# Designing a minibinder for Gordonia THEM4

The target is the acyl-coenzyme A thioesterase THEM4 from Gordonia, possibly a single domain of it: MTAVAPESTDTETLTWNDAFGPTTAADDPFADLTRAVSELQEAFTRCRPDRHSALDAAAQLRRVTKQLRAQEVSEDDQLAGRLWSRPGRGQTMAPALTIDEVTDEHAVGRVTVGRFHSGRYALNGGVTPLIFDEILSRLGNSGGRAWGRTASLTVDYRSPAPLHVELTVTADVVGHDGRKRYLRGAITHADVLIAQAHGLWIATRPEYLCAPTDLIDEGGHA

The starting binder has 85 residues: MNRFLREKVFQVLSRANKLMKKSADDVTDEDFAKLFEFDDDDDLSKDDLKKIAKAIKNIIKREWSQFSDDQRKILDKFSDYLSRV

Co-folded model of the target and the binder:
Amino acid sequence: MTAVAPESTDTETLTWNDAFGPTTAADDPFADLTRAVSELQEAFTRCRPDRHSALDAAAQLRRVTKQLRAQEVSEDDQLAGRLWSRPGRGQTMAPALTIDEVTDEHAVGRVTVGRFHSGRYALNGGVTPLIFDEILSRLGNSGGRAWGRTASLTVDYRSPAPLHVELTVTADVVGHDGRKRYLRGAITHADVLIAQAHGLWIATRPEYLCAPTDLIDEGGHA
Amino acid sequence: MNRFLREKVFQVLSRANKLMKKSADDVTDEDFAKLFEFDDDDDLSKDDLKKIAKAIKNIIKREWSQFSDDQRKILDKFSDYLSRV
Repeated sequence: MTAVAPESTDTETLTWNDAFGPTTAADDPFADLTRAVSELQEAFTRCRPDRHSALDAAAQLRRVTKQLRAQEVSEDDQLAGRLWSRPGRGQTMAPALTIDEVTDEHAVGRVTVGRFHSGRYALNGGVTPLIFDEILSRLGNSGGRAWGRTASLTVDYRSPAPLHVELTVTADVVGHDGRKRYLRGAITHADVLIAQAHGLWIATRPEYLCAPTDLIDEGGHA
Repeated sequence: MNRFLREKVFQVLSRANKLMKKSADDVTDEDFAKLFEFDDDDDLSKDDLKKIAKAIKNIIKREWSQFSDDQRKILDKFSDYLSRV
């Protein structure tokens, strides 16, 4: 234990430039927990349990939930979705994207999609934007740029995204206009274009979240 | 530290990372000052800038062992600059 005196927990969780580089696989206990959750989600999607097995599994899951809830922290101290250096950032809502390269103008990553994120035999069309949002946000917030948030995202679907194979995800900066960043993305497999995206990111302003019912344009999720 | 200020810390670190590729002899206080050039609309107070600088100093201290000797030369200069923010 090398901490001096606690002043702010926020500064102690910040790391040098995690969000600016490629991802690296993680093997700490929270990474193991994240993998276990992903494995559960896949098994849940693939199974047809009988009554006993379903009730027993639910009971076990509620016990795990109680254990995790006992370690609940405020949003600013939460890990899930904030671990920028690892594929998927420690969350499972979106497929875990491995990012191999981020330059000022370009990013390249890889993703494999299983049954949990599929529609029917292919990637769920509502999940594809989550993959694009991940790589476009990483690129759009790199290069010394002020942090911006998604203002719009348009996805064009060109062919079905196969499951259980590695897809290539790319992103490019198209242009800038003041606080606006115009980005594009593509998902390919074996030289086939699966989907493409156009995104608008806007640099955040100091007036952040207002009352929850009023804010649409600048306080949206990132 | 609120989310907006954390985002500014990340912005400064991203810019500083580019300086880390230079020779320490070529890095000046003017280079460090450019890292803190924010949009006027960001409305950052002097106290906000001090909080950002303090957070970065803490990160440098905590992660010191992960930097190369050449990077440490730059970071010594940067830490001195941060103390004057």

The site includes the target's L14, W16, F20 and W147, a loop containing G143 and G144, and several charged side chains. The binder's helix 1 runs across this surface, while helices 3 and 4 help surround target W16. All structures and binding outcomes here are computed, with none measured. Each mutant is built from, and compared with, the incumbent: the best design so far.

## Helices 1 and 3

What does S14L do in helix 1?

Prediction: Affinity is much lower. Binder S14 touches target F20 and hydrogen-bonds to the backbone of target G144, whereas the mutant cannot be placed reliably. Leucine lacks the hydroxyl and may be too bulky here.

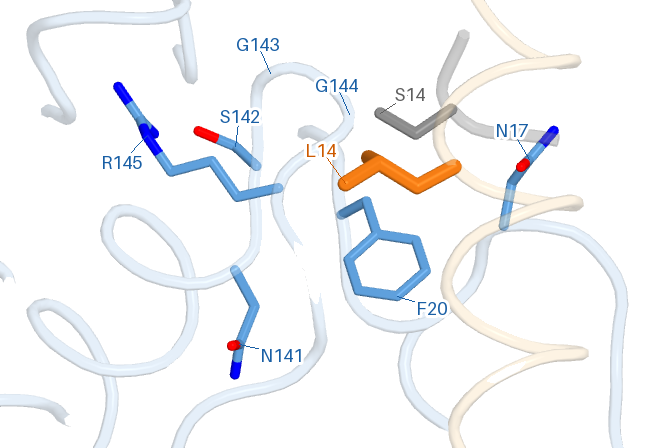
S14L beside target F20, G143 and G144, with the old side chain gray, the new one orange and target residues blue. In every panel, a dashed line is a polar contact in that particular model; the text follows the consensus of the predictions, so the two can differ.

How does F10L, one turn earlier, compare?

Prediction: Binding is essentially unchanged. Leucine meets target L14 and W147 just as phenylalanine does, suggesting that the ring is dispensable. Elsewhere, binder R3 gains contact with target L209 and binder R6 loses its salt bridge to target D10. The starting design remains the incumbent.

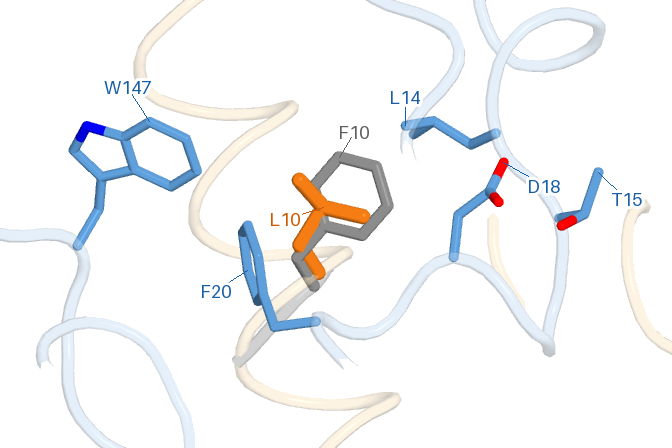
F10L with target L14, F20 and W147.

What follows from E63W in helix 3?

Prediction: The modelled interaction gets far weaker. Binder E63 rests against target T15 and W16 and hydrogen-bonds to the latter's backbone. No dependable pose emerges with tryptophan, whose large ring may crowd this spot.

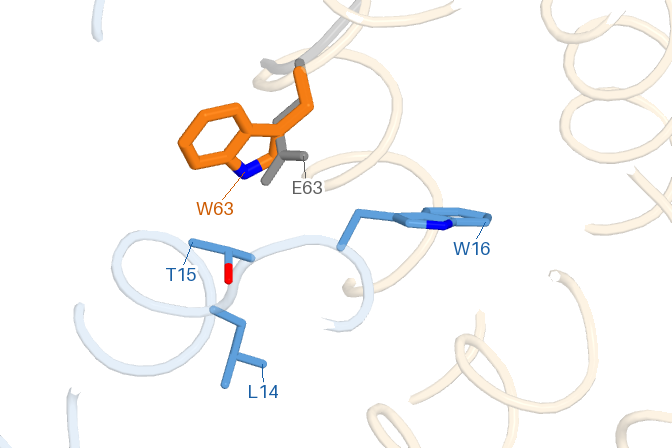
E63W laid onto the earlier design's pose, with target L14, T15 and W16.

What about E7S in helix 1?

Prediction: Affinity stays about level. Serine still touches target W147 but gives up glutamate's hydrogen bond to target T204. That bond may matter little, or be offset by new contacts from binder R3 to target L209 and binder F78 to target W16. The replacement is not kept.

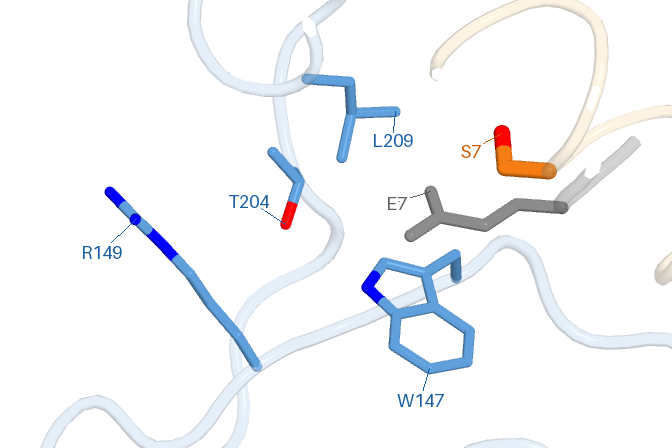
E7S with target W147, T204 and L209.

How does L13F fare in the same helix?

Prediction: The mutant roughly matches the incumbent in silico and is set aside. Leucine lies against target W16 and F20, and phenylalanine against target W16 and T15. Either hydrophobic side chain seems adequate for covering the tryptophan.

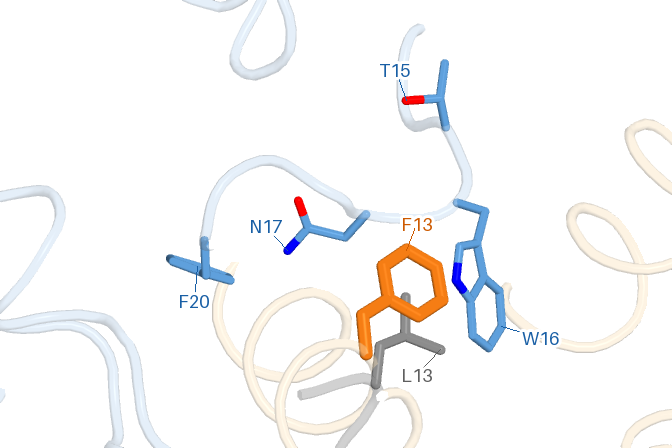
L13F with target T15, W16 and F20.

## The target's glycine loop and L14 patch

What happens with M1F, K18R, D39E and I60R together?

Prediction: Binding is greatly reduced, and the pose is uncertain. In the incumbent, K18 forms a salt bridge with target D104 and a hydrogen bond to the G143 backbone, while I60 covers target W16. Arginine could fit poorly in either place, but the four effects cannot be separated.

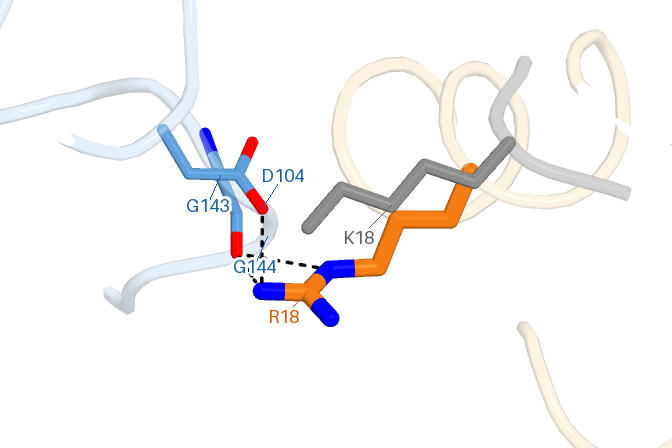
K18R with target D104, G143 and G144.

What does F10K do?

Prediction: Affinity is lower. Phenylalanine sits against target L14 and W147, while the lysine mutant has no reliable placement. Since leucine is tolerated, the likely problem is putting a charge on a hydrophobic patch.

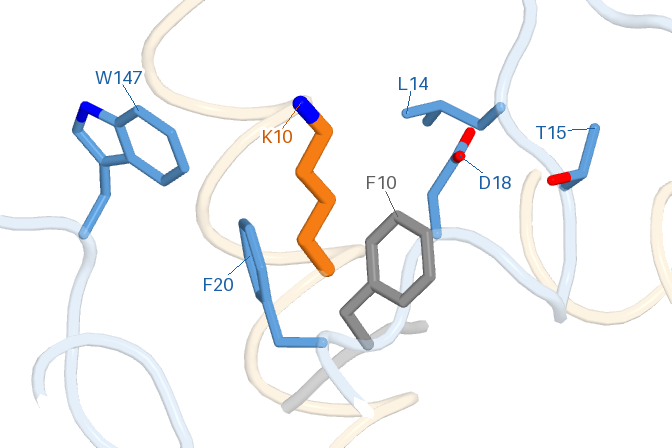
F10K with target L14, F20 and W147.

And R15P in helix 1?

Prediction: The mutant underperforms in silico. Binder R15 leans on target G144 and hydrogen-bonds to its backbone. Proline cannot donate that bond and tends to kink helices, which may explain why no convincing complex is found.

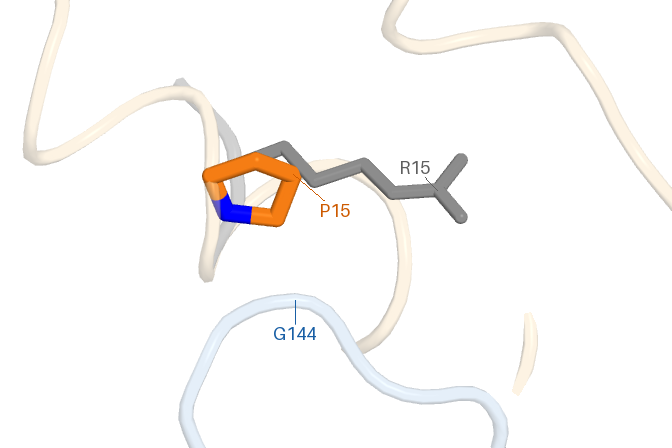
R15P laid onto the earlier design's pose, with target G144.

How do M1H, R6L, F10L and I59S combine?

Prediction: The modelled interaction gets weaker, with no trustworthy pose. The replacements remove binder R6, which pairs with target D10 and D76, and binder I59, which spans target L14, T15 and W16. F10L alone is neutral, so suspicion falls on the others or the combination.

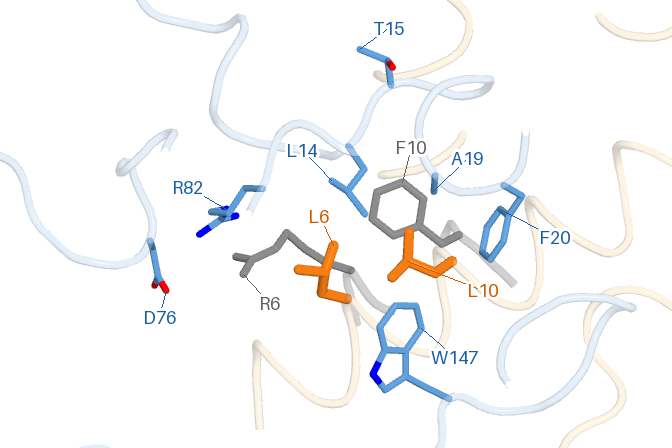
F10L and R6L with target L14, D76, R82 and W147.

## Along helix 1, from target W147 to W16

What comes of N2S, R3F, E7I and S68P?

Prediction: Affinity is much higher, and this mutant becomes the incumbent. Binder R3 has a salt bridge to target E75 but sits near the like charges of target R82 and R149. F3 instead nestles against target W147 and L209, and I7 keeps the W147 contact without glutamate's hydrogen bond.

Less repulsion and more hydrophobic packing plausibly explain the gain, though no replacement is tested alone. Binder position 2 only grazes the target, and 68 makes no lasting contact. Elsewhere, binder R62 gains a salt bridge to target E12, and binder F10 leaves target W147.

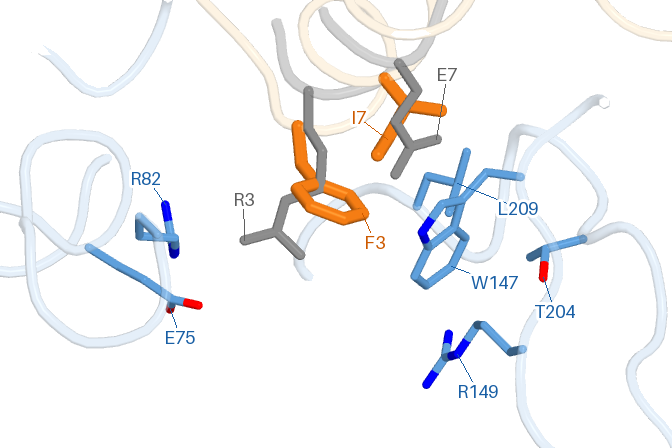
R3F and E7I with target E75, R82, W147, R149 and L209.

What is the effect of N17I in helix 1?

Prediction: Binding is sharply reduced. Both side chains touch target W16, but only asparagine hydrogen-bonds to it. The tryptophan apparently needs a polar partner here as well as hydrophobic cover.

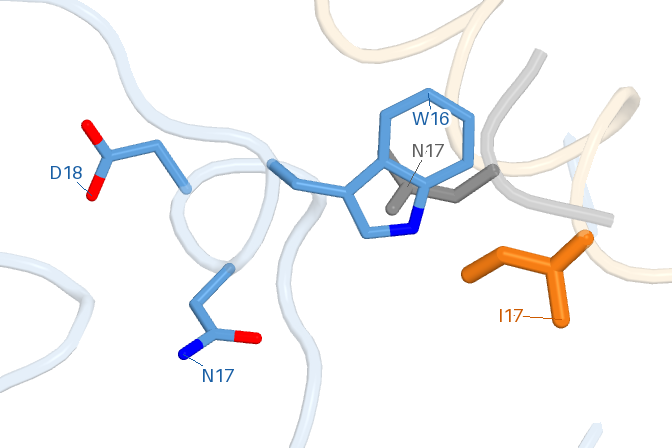
N17I with target W16, N17 and D18.

How does F10L behave in the current incumbent?

Prediction: Binding is improved, and the replacement is kept. Leucine preserves phenylalanine's contacts with target L14, A19, F20 and W84 and adds D18. Binder F3 now also reaches target R82 and W84, and binder R6 takes over the salt bridge to target E12 from R62. The smaller side chain may let helix 1 settle more closely. A replacement that is neutral in one background can thus help in another.

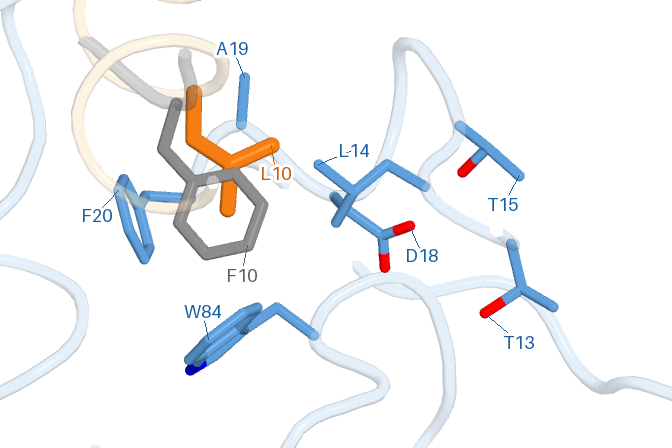
F10L with target L14, D18, A19, F20 and W84.

## The target's aromatic and charged surfaces

What results from S2N, F3E, Q11M and M20L?

Prediction: The modelled interaction gets much weaker. Binder E3 forms a salt bridge with target R82 but lacks F3's packing against target W84, W147 and L209. Binder M11 touches target A146 and loses glutamine's hydrogen bond to G144. Neither the new charge pair nor binder L20's closer contact with target W16 appears to compensate.

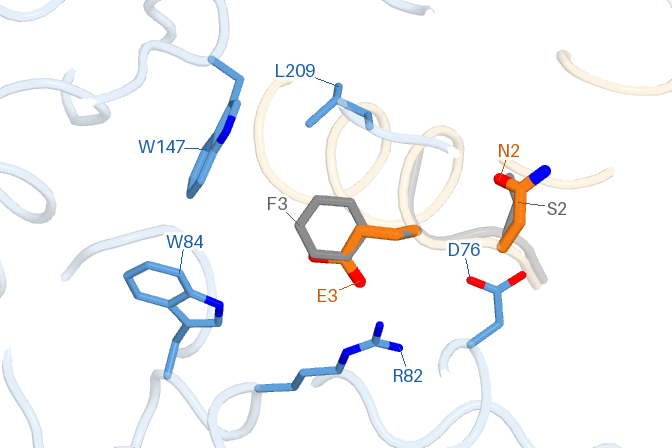
F3E and S2N with target D76, R82, W84, W147 and L209.

What about R6N, L10S, R15S and D41Q?

Prediction: Affinity is far lower, and the binder shifts. Its N6 still touches target L14 but lacks arginine's salt bridges to target E12 and D77. Binder S10 trades hydrophobic packing for hydrogen bonds to the backbone of target D18 and F20. Binder S15 loses the hydrogen bond to target G144, and Q41 the salt bridge to target R205. Any of these losses could contribute.

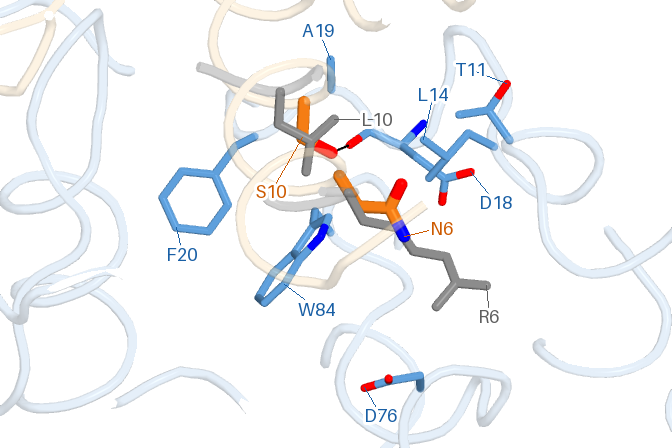
L10S and R6N with target L14, D18, F20, D76 and W84.

How do R6E, L13G, D41K and F78L compare?

Prediction: The mutant underperforms badly in silico, in a displaced pose. Binder E6 pairs with target R82 in place of arginine's partners E12 and D77, and K41 loses aspartate's link to target R205. Binder G13 scarcely reaches target W16, which leucine covers. The charge reversals and lost packing may all play a part.

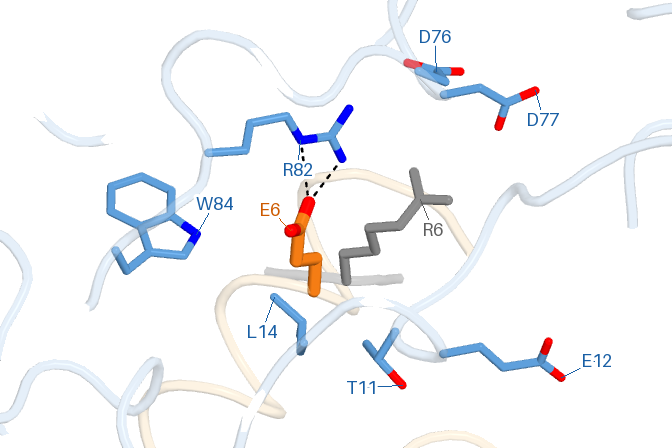
R6E with target E12, D76, D77 and R82.

What do L13K, A16Q, I59M and F78S do?

Prediction: Binding is greatly reduced, and the model settles on no credible arrangement. All four original residues border target W16, F78 only marginally. Three become polar or charged, probably degrading the hydrophobic surface around that ring.

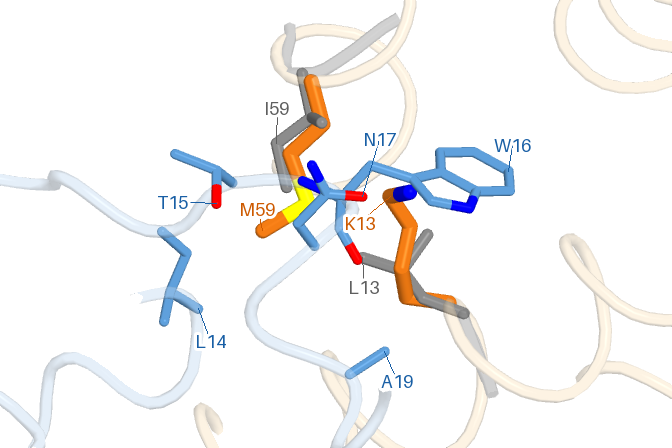
L13K and I59M laid onto the earlier design's pose, with target L14, T15 and W16.

What happens with F3A, I7M, R15Q and F67M?

Prediction: Affinity is much lower, and the placement is unreliable. The incumbent's F3 and I7 share target W84 and W147, its R15 bonds to target G144, and its F67 meets target W16. Losing the ring at position 3 is a plausible cause, but is not isolated.

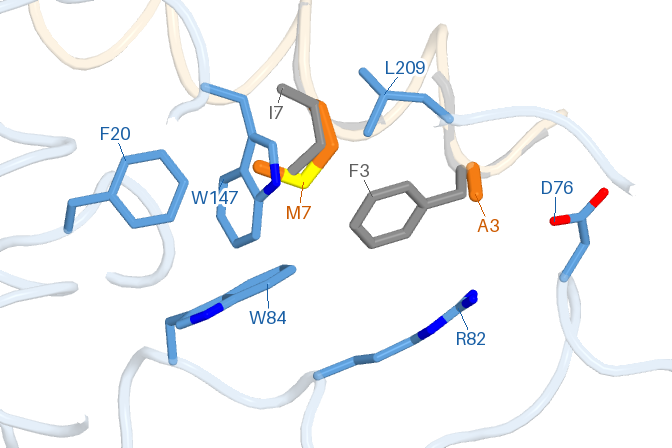
F3A and I7M laid onto the earlier design's pose, with target W84, W147 and L209.

## What this target wants

The best design carries N2S, R3F, E7I, F10L and S68P. Its modelled interface is confident, and its predicted affinity is much higher than at the start.

Final sequence: MSFFLRIKVLQVLSRANKLMKKSADDVTDEDFAKLFEFDDDDDLSKDDLKKIAKAIKNIIKREWSQFPDDQRKILDKFSDYLSRV

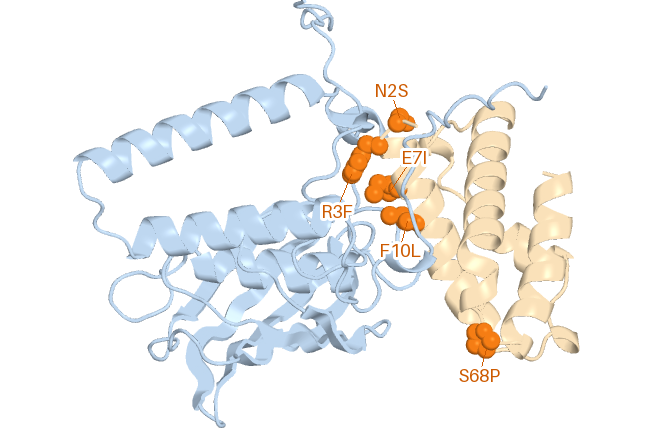
The whole final complex, with the target pale blue, the binder pale orange and side chains that differ from the start as orange spheres.

The predictions favor a hydrophobic stripe along the binder's helix 1: F3 and I7 against target W84 and W147, and L10 against target L14, F20 and W84. Around target W16 they favor nonpolar cover from binder L13, A16, I59, I60, F67 and L75, with hydrogen bonds from binder N17 and E63.

Beside target G143 and G144, the preferred design keeps a small serine at binder position 14 and hydrogen-bond donors at 11, 15 and 18. Its R6, K18 and D41 complement target E12/D77, D104 and R205 respectively, though these pairs are altered only in combined mutants.

Single replacements argue against lysine at binder position 10, leucine at 14, proline at 15, isoleucine at 17 and tryptophan at 63. Combined mutants suggest also avoiding charged or tiny side chains at 3 and 13. Overall, the predictions favor hydrophobic packing on the target's aromatic patches that leaves the neighboring hydrogen bonds intact.